The target was a bacterial IS630 family transposase.

Target sequence: MWCVAELNPDYIEKMEDVLATYEKPYTPAEPVVCLDEKPVSLHADVRPPIPARPGRIAKRDNEYKRCGTANVFSAAEPKAGRHFTLPTPHRSAPEFAKALDTIVSSYPSARTIHVVMDNLNIHGRKSLTDYFGDHRGGSVWNRLTVHYTPKHGSWLNQAEIEISLFSRQCLGKRRIPTLAILRRESRAWNRQVNRDRVKINWRFTPRSARAKFGYKRNVFMRSKN

Starting minibinder: NDDDDDEEQEEILQKLGIVALELAQEMGISFSEAFRAAVDFAKENPEVTDIDEMVRRVKALLQ

Predicted starting complex, target first:
Amino acid sequence: MWCVAELNPDYIEKMEDVLATYEKPYTPAEPVVCLDEKPVSLHADVRPPIPARPGRIAKRDNEYKRCGTANVFSAAEPKAGRHFTLPTPHRSAPEFAKALDTIVSSYPSARTIHVVMDNLNIHGRKSLTDYFGDHRGGSVWNRLTVHYTPKHGSWLNQAEIEISLFSRQCLGKRRIPTLAILRRESRAWNRQVNRDRVKINWRFTPRSARAKFGYKRNVFMRSKN
Amino acid sequence: NDDDDDEEQEEILQKLGIVALELAQEMGISFSEAFRAAVDFAKENPEVTDIDEMVRRVKALLQ
Repeated sequence: MWCVAELNPDYIEKMEDVLATYEKPYTPAEPVVCLDEKPVSLHADVRPPIPARPGRIAKRDNEYKRCGTANVFSAAEPKAGRHFTLPTPHRSAPEFAKALDTIVSSYPSARTIHVVMDNLNIHGRKSLTDYFGDHRGGSVWNRLTVHYTPKHGSWLNQAEIEISLFSRQCLGKRRIPTLAILRRESRAWNRQVNRDRVKINWRFTPRSARAKFGYKRNVFMRSKN
Repeated sequence: NDDDDDEEQEEILQKLGIVALELAQEMGISFSEAFRAAVDFAKENPEVTDIDEMVRRVKALLQ
């Protein structure tokens, strides 16, 4: 049974703003960048993996050592195939400020940079001005046109596709024991996807939305008597 | 738990987004109009959680 919270006009307004931003024709003067964060648990093997032998398969011990949690700022310009993968020790206002400065610095000629992200308390002007000072921090922030997703609207953020791609292609099933290794692997992956200009093609149709969010059309429901 | 409730609301709104996409395509109405109709239907029919059934039911109401 679904208990749908009462939607307010703010949810609809923010949703329409994000969708309209995605519908804008591509132009390098006004890039659209989607940003989100992914926590990454750091794990080390407790025992060495068991190598393959004649008549036996290779094994990895299911037991692991927890080595803390890191954060990855993950962003993409879907239509240009430009990607940002920025591991940090934690998700904090200073780390957000540095990540956003890195992104903004990549678009020196843009008229504005459209950024789609949630309205987490660190995702604001204050994070930039606290870290860089009022003048520099304000200058970085003023390069943006911000489009906040509404509460419960993370499905509107194409950065979730970027995070899924990063998780599958970079992290995979590996145990990454330290932030230093996470940074090394993330940098290598990021260089490759940027070299290949891997685009995110989020076509706003029912089929593509079902595929993006993992929902399949219910074939059994359609064939029931 | 607030985190569990937020995750549930996220999933519900995500499914309603898919319903709205299908309605907008099938009926030639705006996504926002379809989304408001889907949300209103879900509030009145909380036991209906299947996307295909919800599309069918909301489409019938909008005709």

All structures and outcomes described here were computed predictions, and real binding may differ.

## Variant 1: K15M

Binder K15, in helix 1, lay against target W2 and Y215. Changing it to methionine left predicted binding about the same. Methionine kept both contacts and added target F213, suggesting that the lysine's charge mattered little.

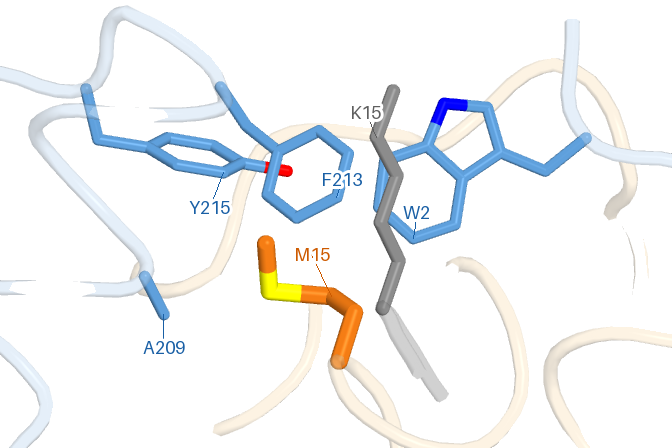
K15M beside target W2, F213 and Y215, with the old side chain gray, the new one orange and target residues blue. Here and below, any dashes link polar atoms that lie close in one sampled model; the description keeps to bonds found in a majority of the models.

## Variant 2: L21E and E22D

In helix 1, L21 touched target F204 and P206, while E22 touched P206 and formed salt bridges with R210 and R217. The variant was a comparable predicted binder. E21 kept F204 and paired with target R203, perhaps offsetting the shorter D22, which held no lasting contact.

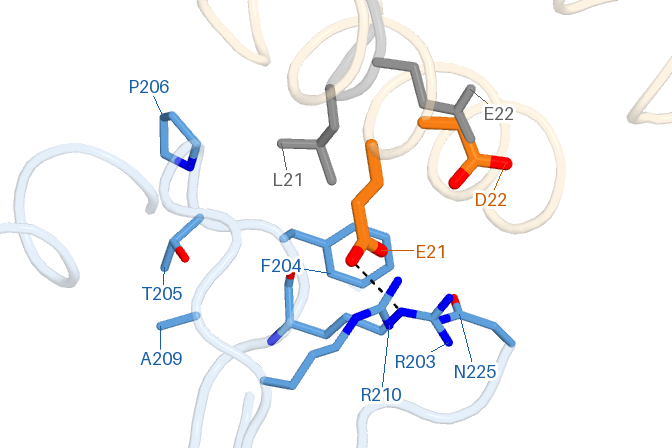
L21E and E22D near target R203, F204, P206 and R210.

## Variant 3: E22L and D50P

These changes replaced E22, partner of target R210 and R217, and loop residue D50, which grazed target N218. Expected binding was essentially unchanged. L22 only brushed the target and P50 made no stable contact, so the salt bridges appeared dispensable.

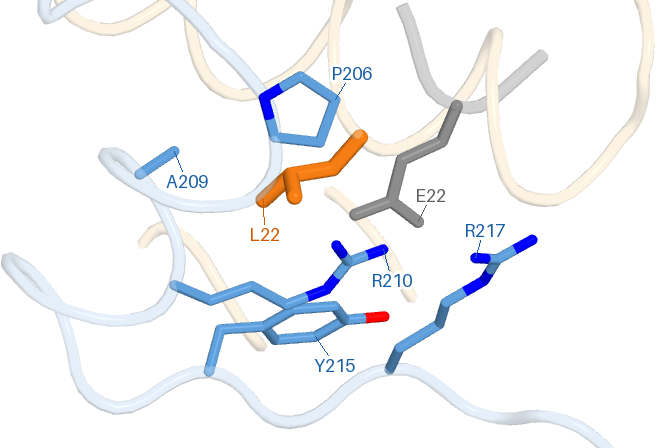
E22L near target P206, R210, Y215 and R217.

## Variant 4: E8K and A42L

E8 in helix 1 and A42 in helix 2 had only glancing contacts, with target M1 and V4 respectively. The variant was neither a better nor a poorer predicted binder. The larger L42 reached target W2 and V4, but binder K15, L16 and P46 lost contacts with W2, suggesting an even trade.

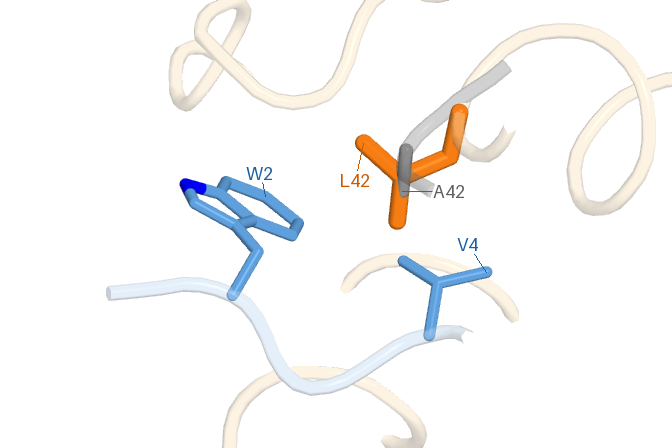
A42L beside target W2 and V4.

## Variant 5: E22K and K43L

E22K reversed the charge facing target R210 and R217, and K43L replaced a helix 2 lysine resting on target V4. The result was a poorer predicted binder. It could not be placed reliably on the target, so repulsion between K22 and the arginines remained conjecture.

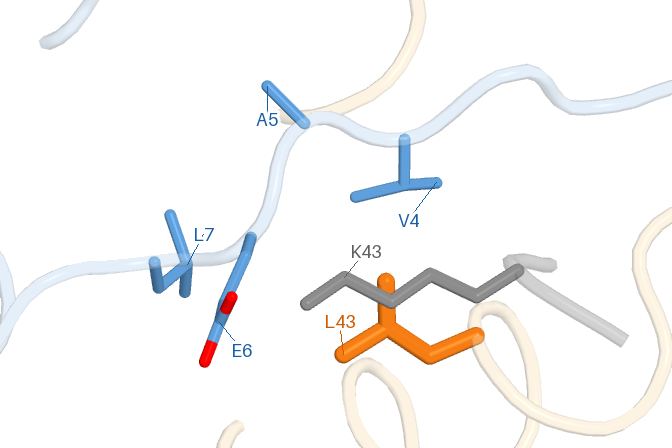
K43L with target V4, A5, E6 and L7.

## Variant 6: L13Y and E47G

L13 in helix 1 sat among target L7, Y11 and H152, and loop residue E47 skimmed target M1. This variant was expected to be a stronger binder and replaced the starting design as the template. Y13 stayed against Y11 and H152 and formed a hydrogen bond to the target A5 backbone, while G47 remained peripheral. Tyrosine plausibly suited this partly polar site by combining a ring with a hydroxyl, although neither change was tested alone.

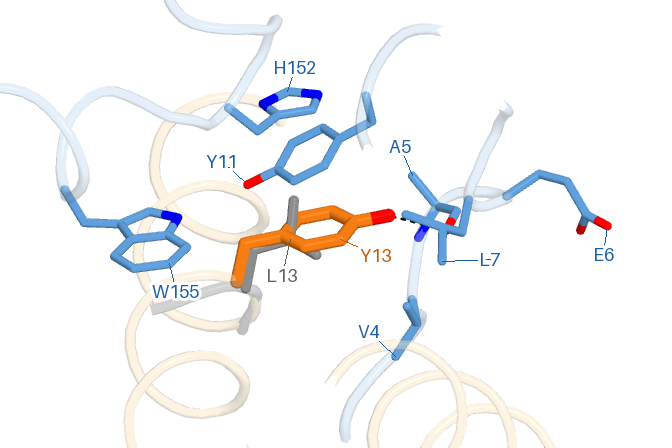
L13Y among target A5, L7, Y11 and H152.

## Variant 7: L16A and L21A

Two helix 1 leucines were shortened: L16, which touched target W2, and L21, which lay beside target F204. The pair gave a poorer predicted binder. A21 still reached F204, but A16 left W2, as did binder I12 and K15, and the backbone bond from binder P46 broke. Reduced hydrophobic packing at either site may have been responsible.

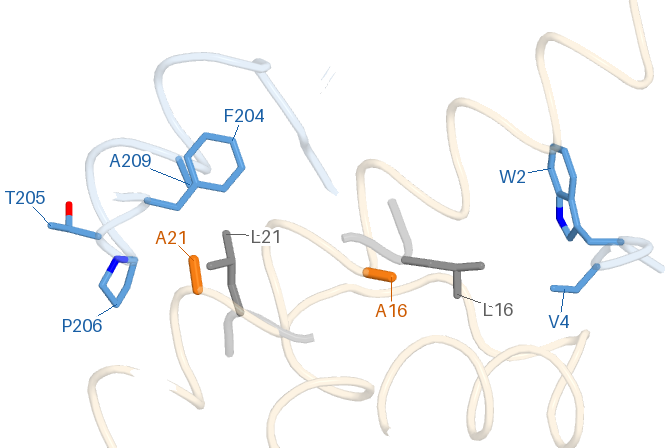
L16A and L21A with target W2, V4, F204 and P206.

## Variant 8: E11I and P46A

E11 in helix 1 scarcely reached target Y215, while loop residue P46 touched target M1 and shared a backbone hydrogen bond with W2. The variant was a better predicted binder and became the template. A46 preserved both interactions and I11 settled against W2. Extra nonpolar cover for the tryptophan or a less constrained loop may have helped.

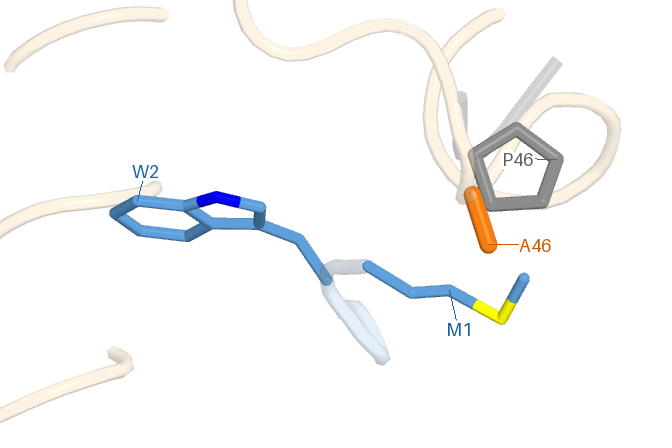
P46A beside target M1 and W2.

## Variant 9: L21R and K43R

Binder L21 contacted target F204, T205 and P206, while K43 touched target V4 and paired with E6. With arginine at both positions, a weaker binder was expected. R21 and R43 formed hydrogen bonds to the F204 and V4 backbones respectively, but the E6 salt bridge disappeared and binder I18 left target R210 and Y215. These losses may have outweighed the new bonds.

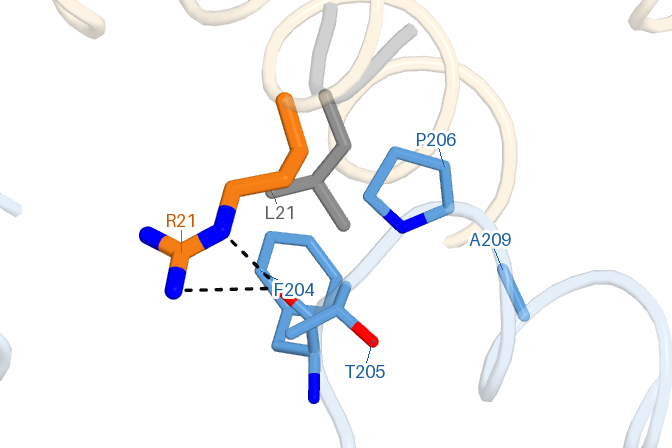
L21R beside target F204, T205 and P206.

## Variant 10: E22D and I51F

Binder E22 contacted target P206, R210 and R217, and I51 in helix 3 rested on target Y215. The variant was a far poorer predicted binder. D22 kept only P206, F51 lay against R210, binder D52 lost its R210 salt bridge, and binder L21 and F31 left target F204. Because E22D had been tolerated in variant 2, the bulky phenylalanine was the likelier cause, though it was not isolated.

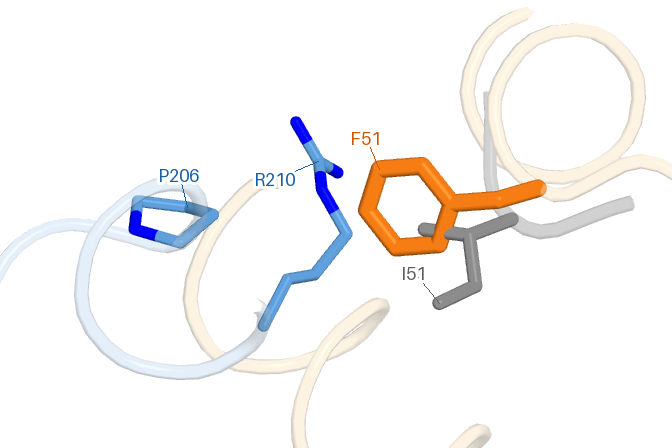
I51F near target P206 and R210, with the old binder overlaid on the new pose.

## Variant 11: Q9K and E10Q

In helix 1, Q9 formed hydrogen bonds to the backbone of target C3 and A5, and E10 bonded to target H152 and S154. A much weaker binder was expected after these changes. Both new residues merely grazed the target, and binder Y13 lost its bond to A5. This network probably depended on closely matched donors and acceptors.

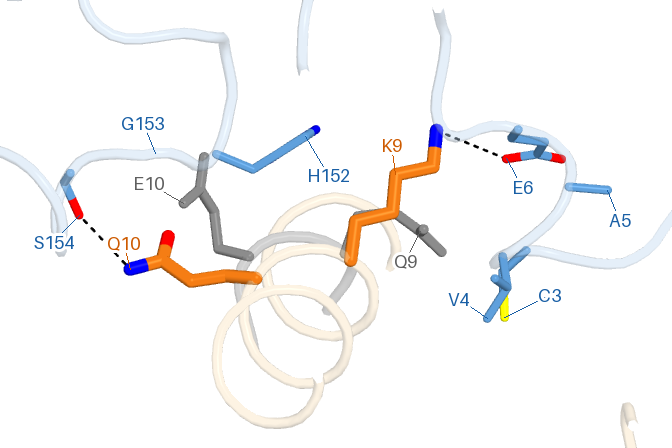
Q9K and E10Q with target C3, A5, H152 and S154.

## Variant 12: F31V

F31 in helix 2 lay against target M15, L19, W155 and F204. Valine alone gave a better predicted binder, which became the template. V31 retained L19 and W155, binder L21 moved from target F204 to W202, and binder D6 and E10 gained polar contacts with target K151 and H152. The smaller hydrophobic side chain may have let the helices seat more favorably.

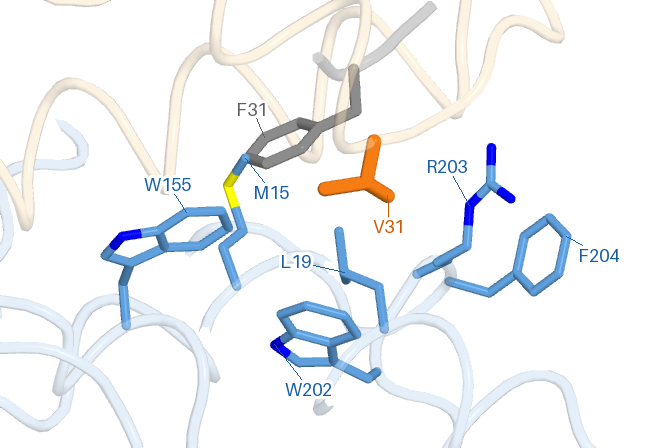
F31V among target M15, L19, W155, W202 and F204.

## Variant 13: A46K and M54W

Loop residue A46 touched target M1 and bonded to the backbone of W2, which M54 in helix 3 also contacted. Predicted binding held about level. The larger replacements made only faint contacts and the backbone bond was lost, suggesting that it was not essential.

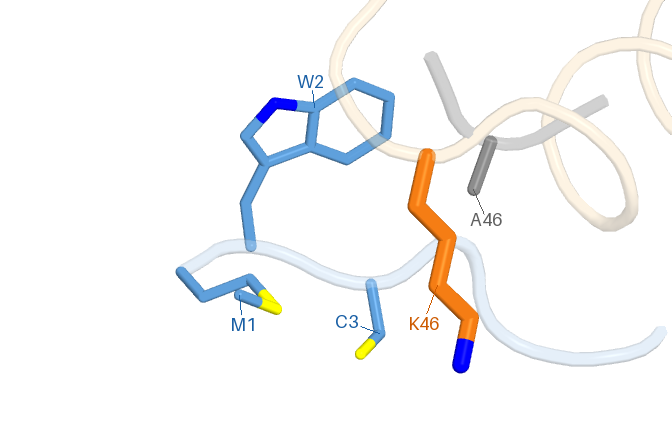
A46K near target M1, W2 and C3.

## Variant 14: D52V

In the template, D52 in helix 3 had no persistent target contact. Valine produced a similar predicted binder, and the change was not kept. V52 touched target R210, but with contacts both gained and lost elsewhere, there appeared to be little net benefit.

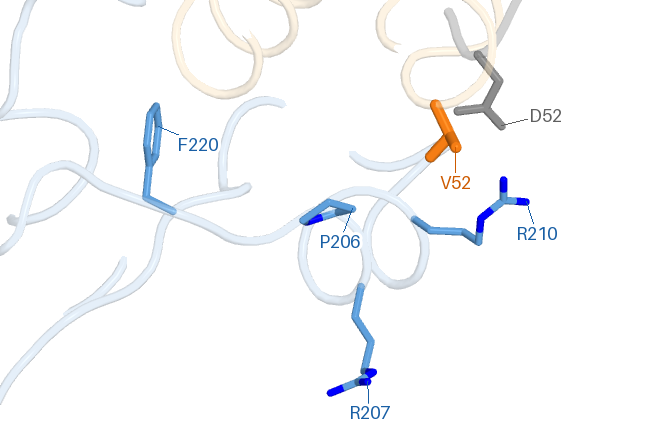
D52V near target R207 and R210.

## Variant 15: F35D and K43R

In helix 2, F35 occupied a hydrophobic patch formed by target L7, Y11, M15 and W155, and K43 touched target V4. The variant was expected to be a far weaker binder. No dependable binding arrangement emerged. Burying a charge in place of the aromatic ring was probably costly, although K43R may have contributed.

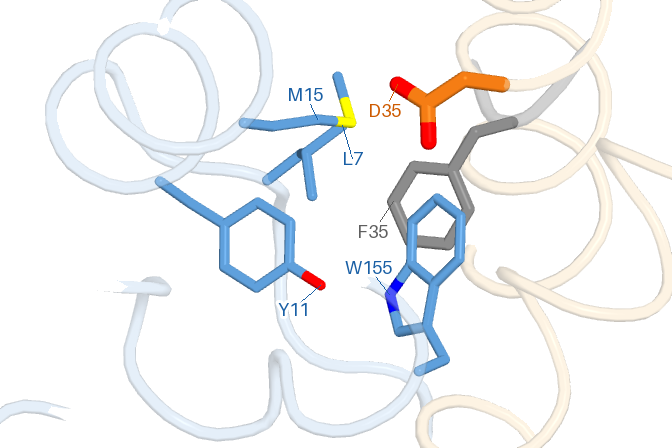
F35D overlaid on the earlier design's pose, with target L7, Y11, M15 and W155.

## Variant 16: I11D and R36Y

Binder I11 no longer held a stable contact, while R36 in helix 2 touched target I12 and formed a salt bridge with target E16. Together the changes made a better predicted binder, and both entered the template. Y36 covered target L7, I12 and M15 and hydrogen-bonded to E16, whereas D11 only brushed target K216. Binder Q14 also gained bonds to target W155 and E160. Tyrosine seemed to suit the patch and its acidic rim, but its share of the gain was not isolated.

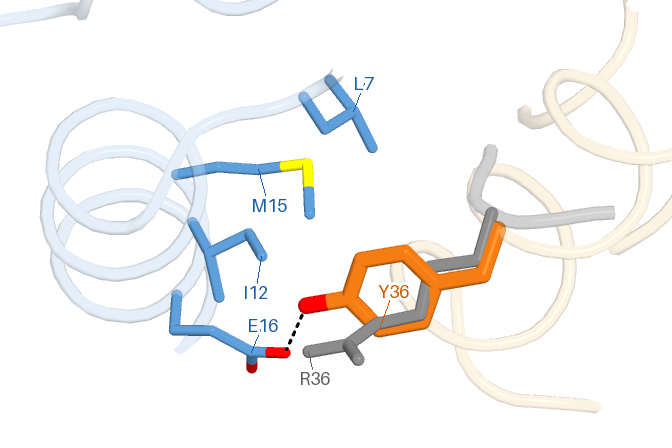
R36Y against target L7, I12, M15 and E16.

## Variant 17: I12N and L16F

Binder I12 and L16, in helix 1, both leaned on target W2. Their replacement yielded a poorer predicted binder. Both new residues kept W2, N12 bonded to the target C3 backbone, and F16 reached target V4. However, the binder shifted and its Q14 lost target W155 and E160, which may have cost more than was gained.

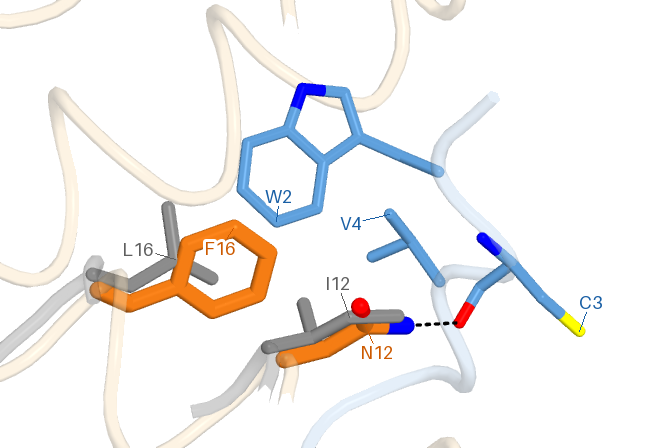
I12N and L16F beside target W2, C3 and V4.

## Final design and target preferences

Variant 16 was the best design overall and a far better predicted binder than the start, with a confidently modelled interface. It carried E11D, L13Y, F31V, R36Y, P46A and E47G.

Final sequence: NDDDDDEEQEDIYQKLGIVALELAQEMGISVSEAFYAAVDFAKENAGVTDIDEMVRRVKALLQ

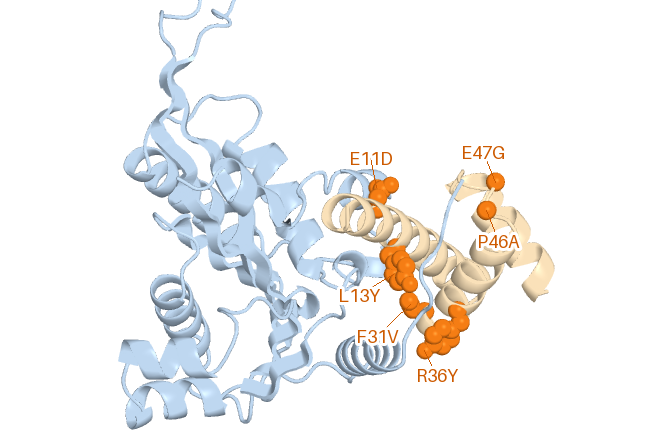
The final complex, with the target pale blue, the binder pale orange and side chains that differ from the start as orange spheres.

The predictions favored hydrophobic cover of target L7, Y11, I12, M15, L19 and W155, with aromatic rings at binder positions 13, 35 and 36 and the smaller valine at 31. Tyrosines at 13 and 36 also supplied hydrogen bonds at the rim. Binder Q9, E10 and Q14 provided polar anchors, and aliphatic residues at binder 12 and 16 covered target W2. Among the gains, only F31V was isolated, so the other preferences were inferred from contacts and paired changes.

Binder positions 15 and 52 tolerated nonpolar replacements without benefit. The predictions most strongly disfavored variants that altered Q9 and E10 together, put a charge at 35 or added an aromatic ring at 51. Pairs that shortened the leucines at 16 and 21, replaced binder I12 and L16, or changed K43 also fared worse.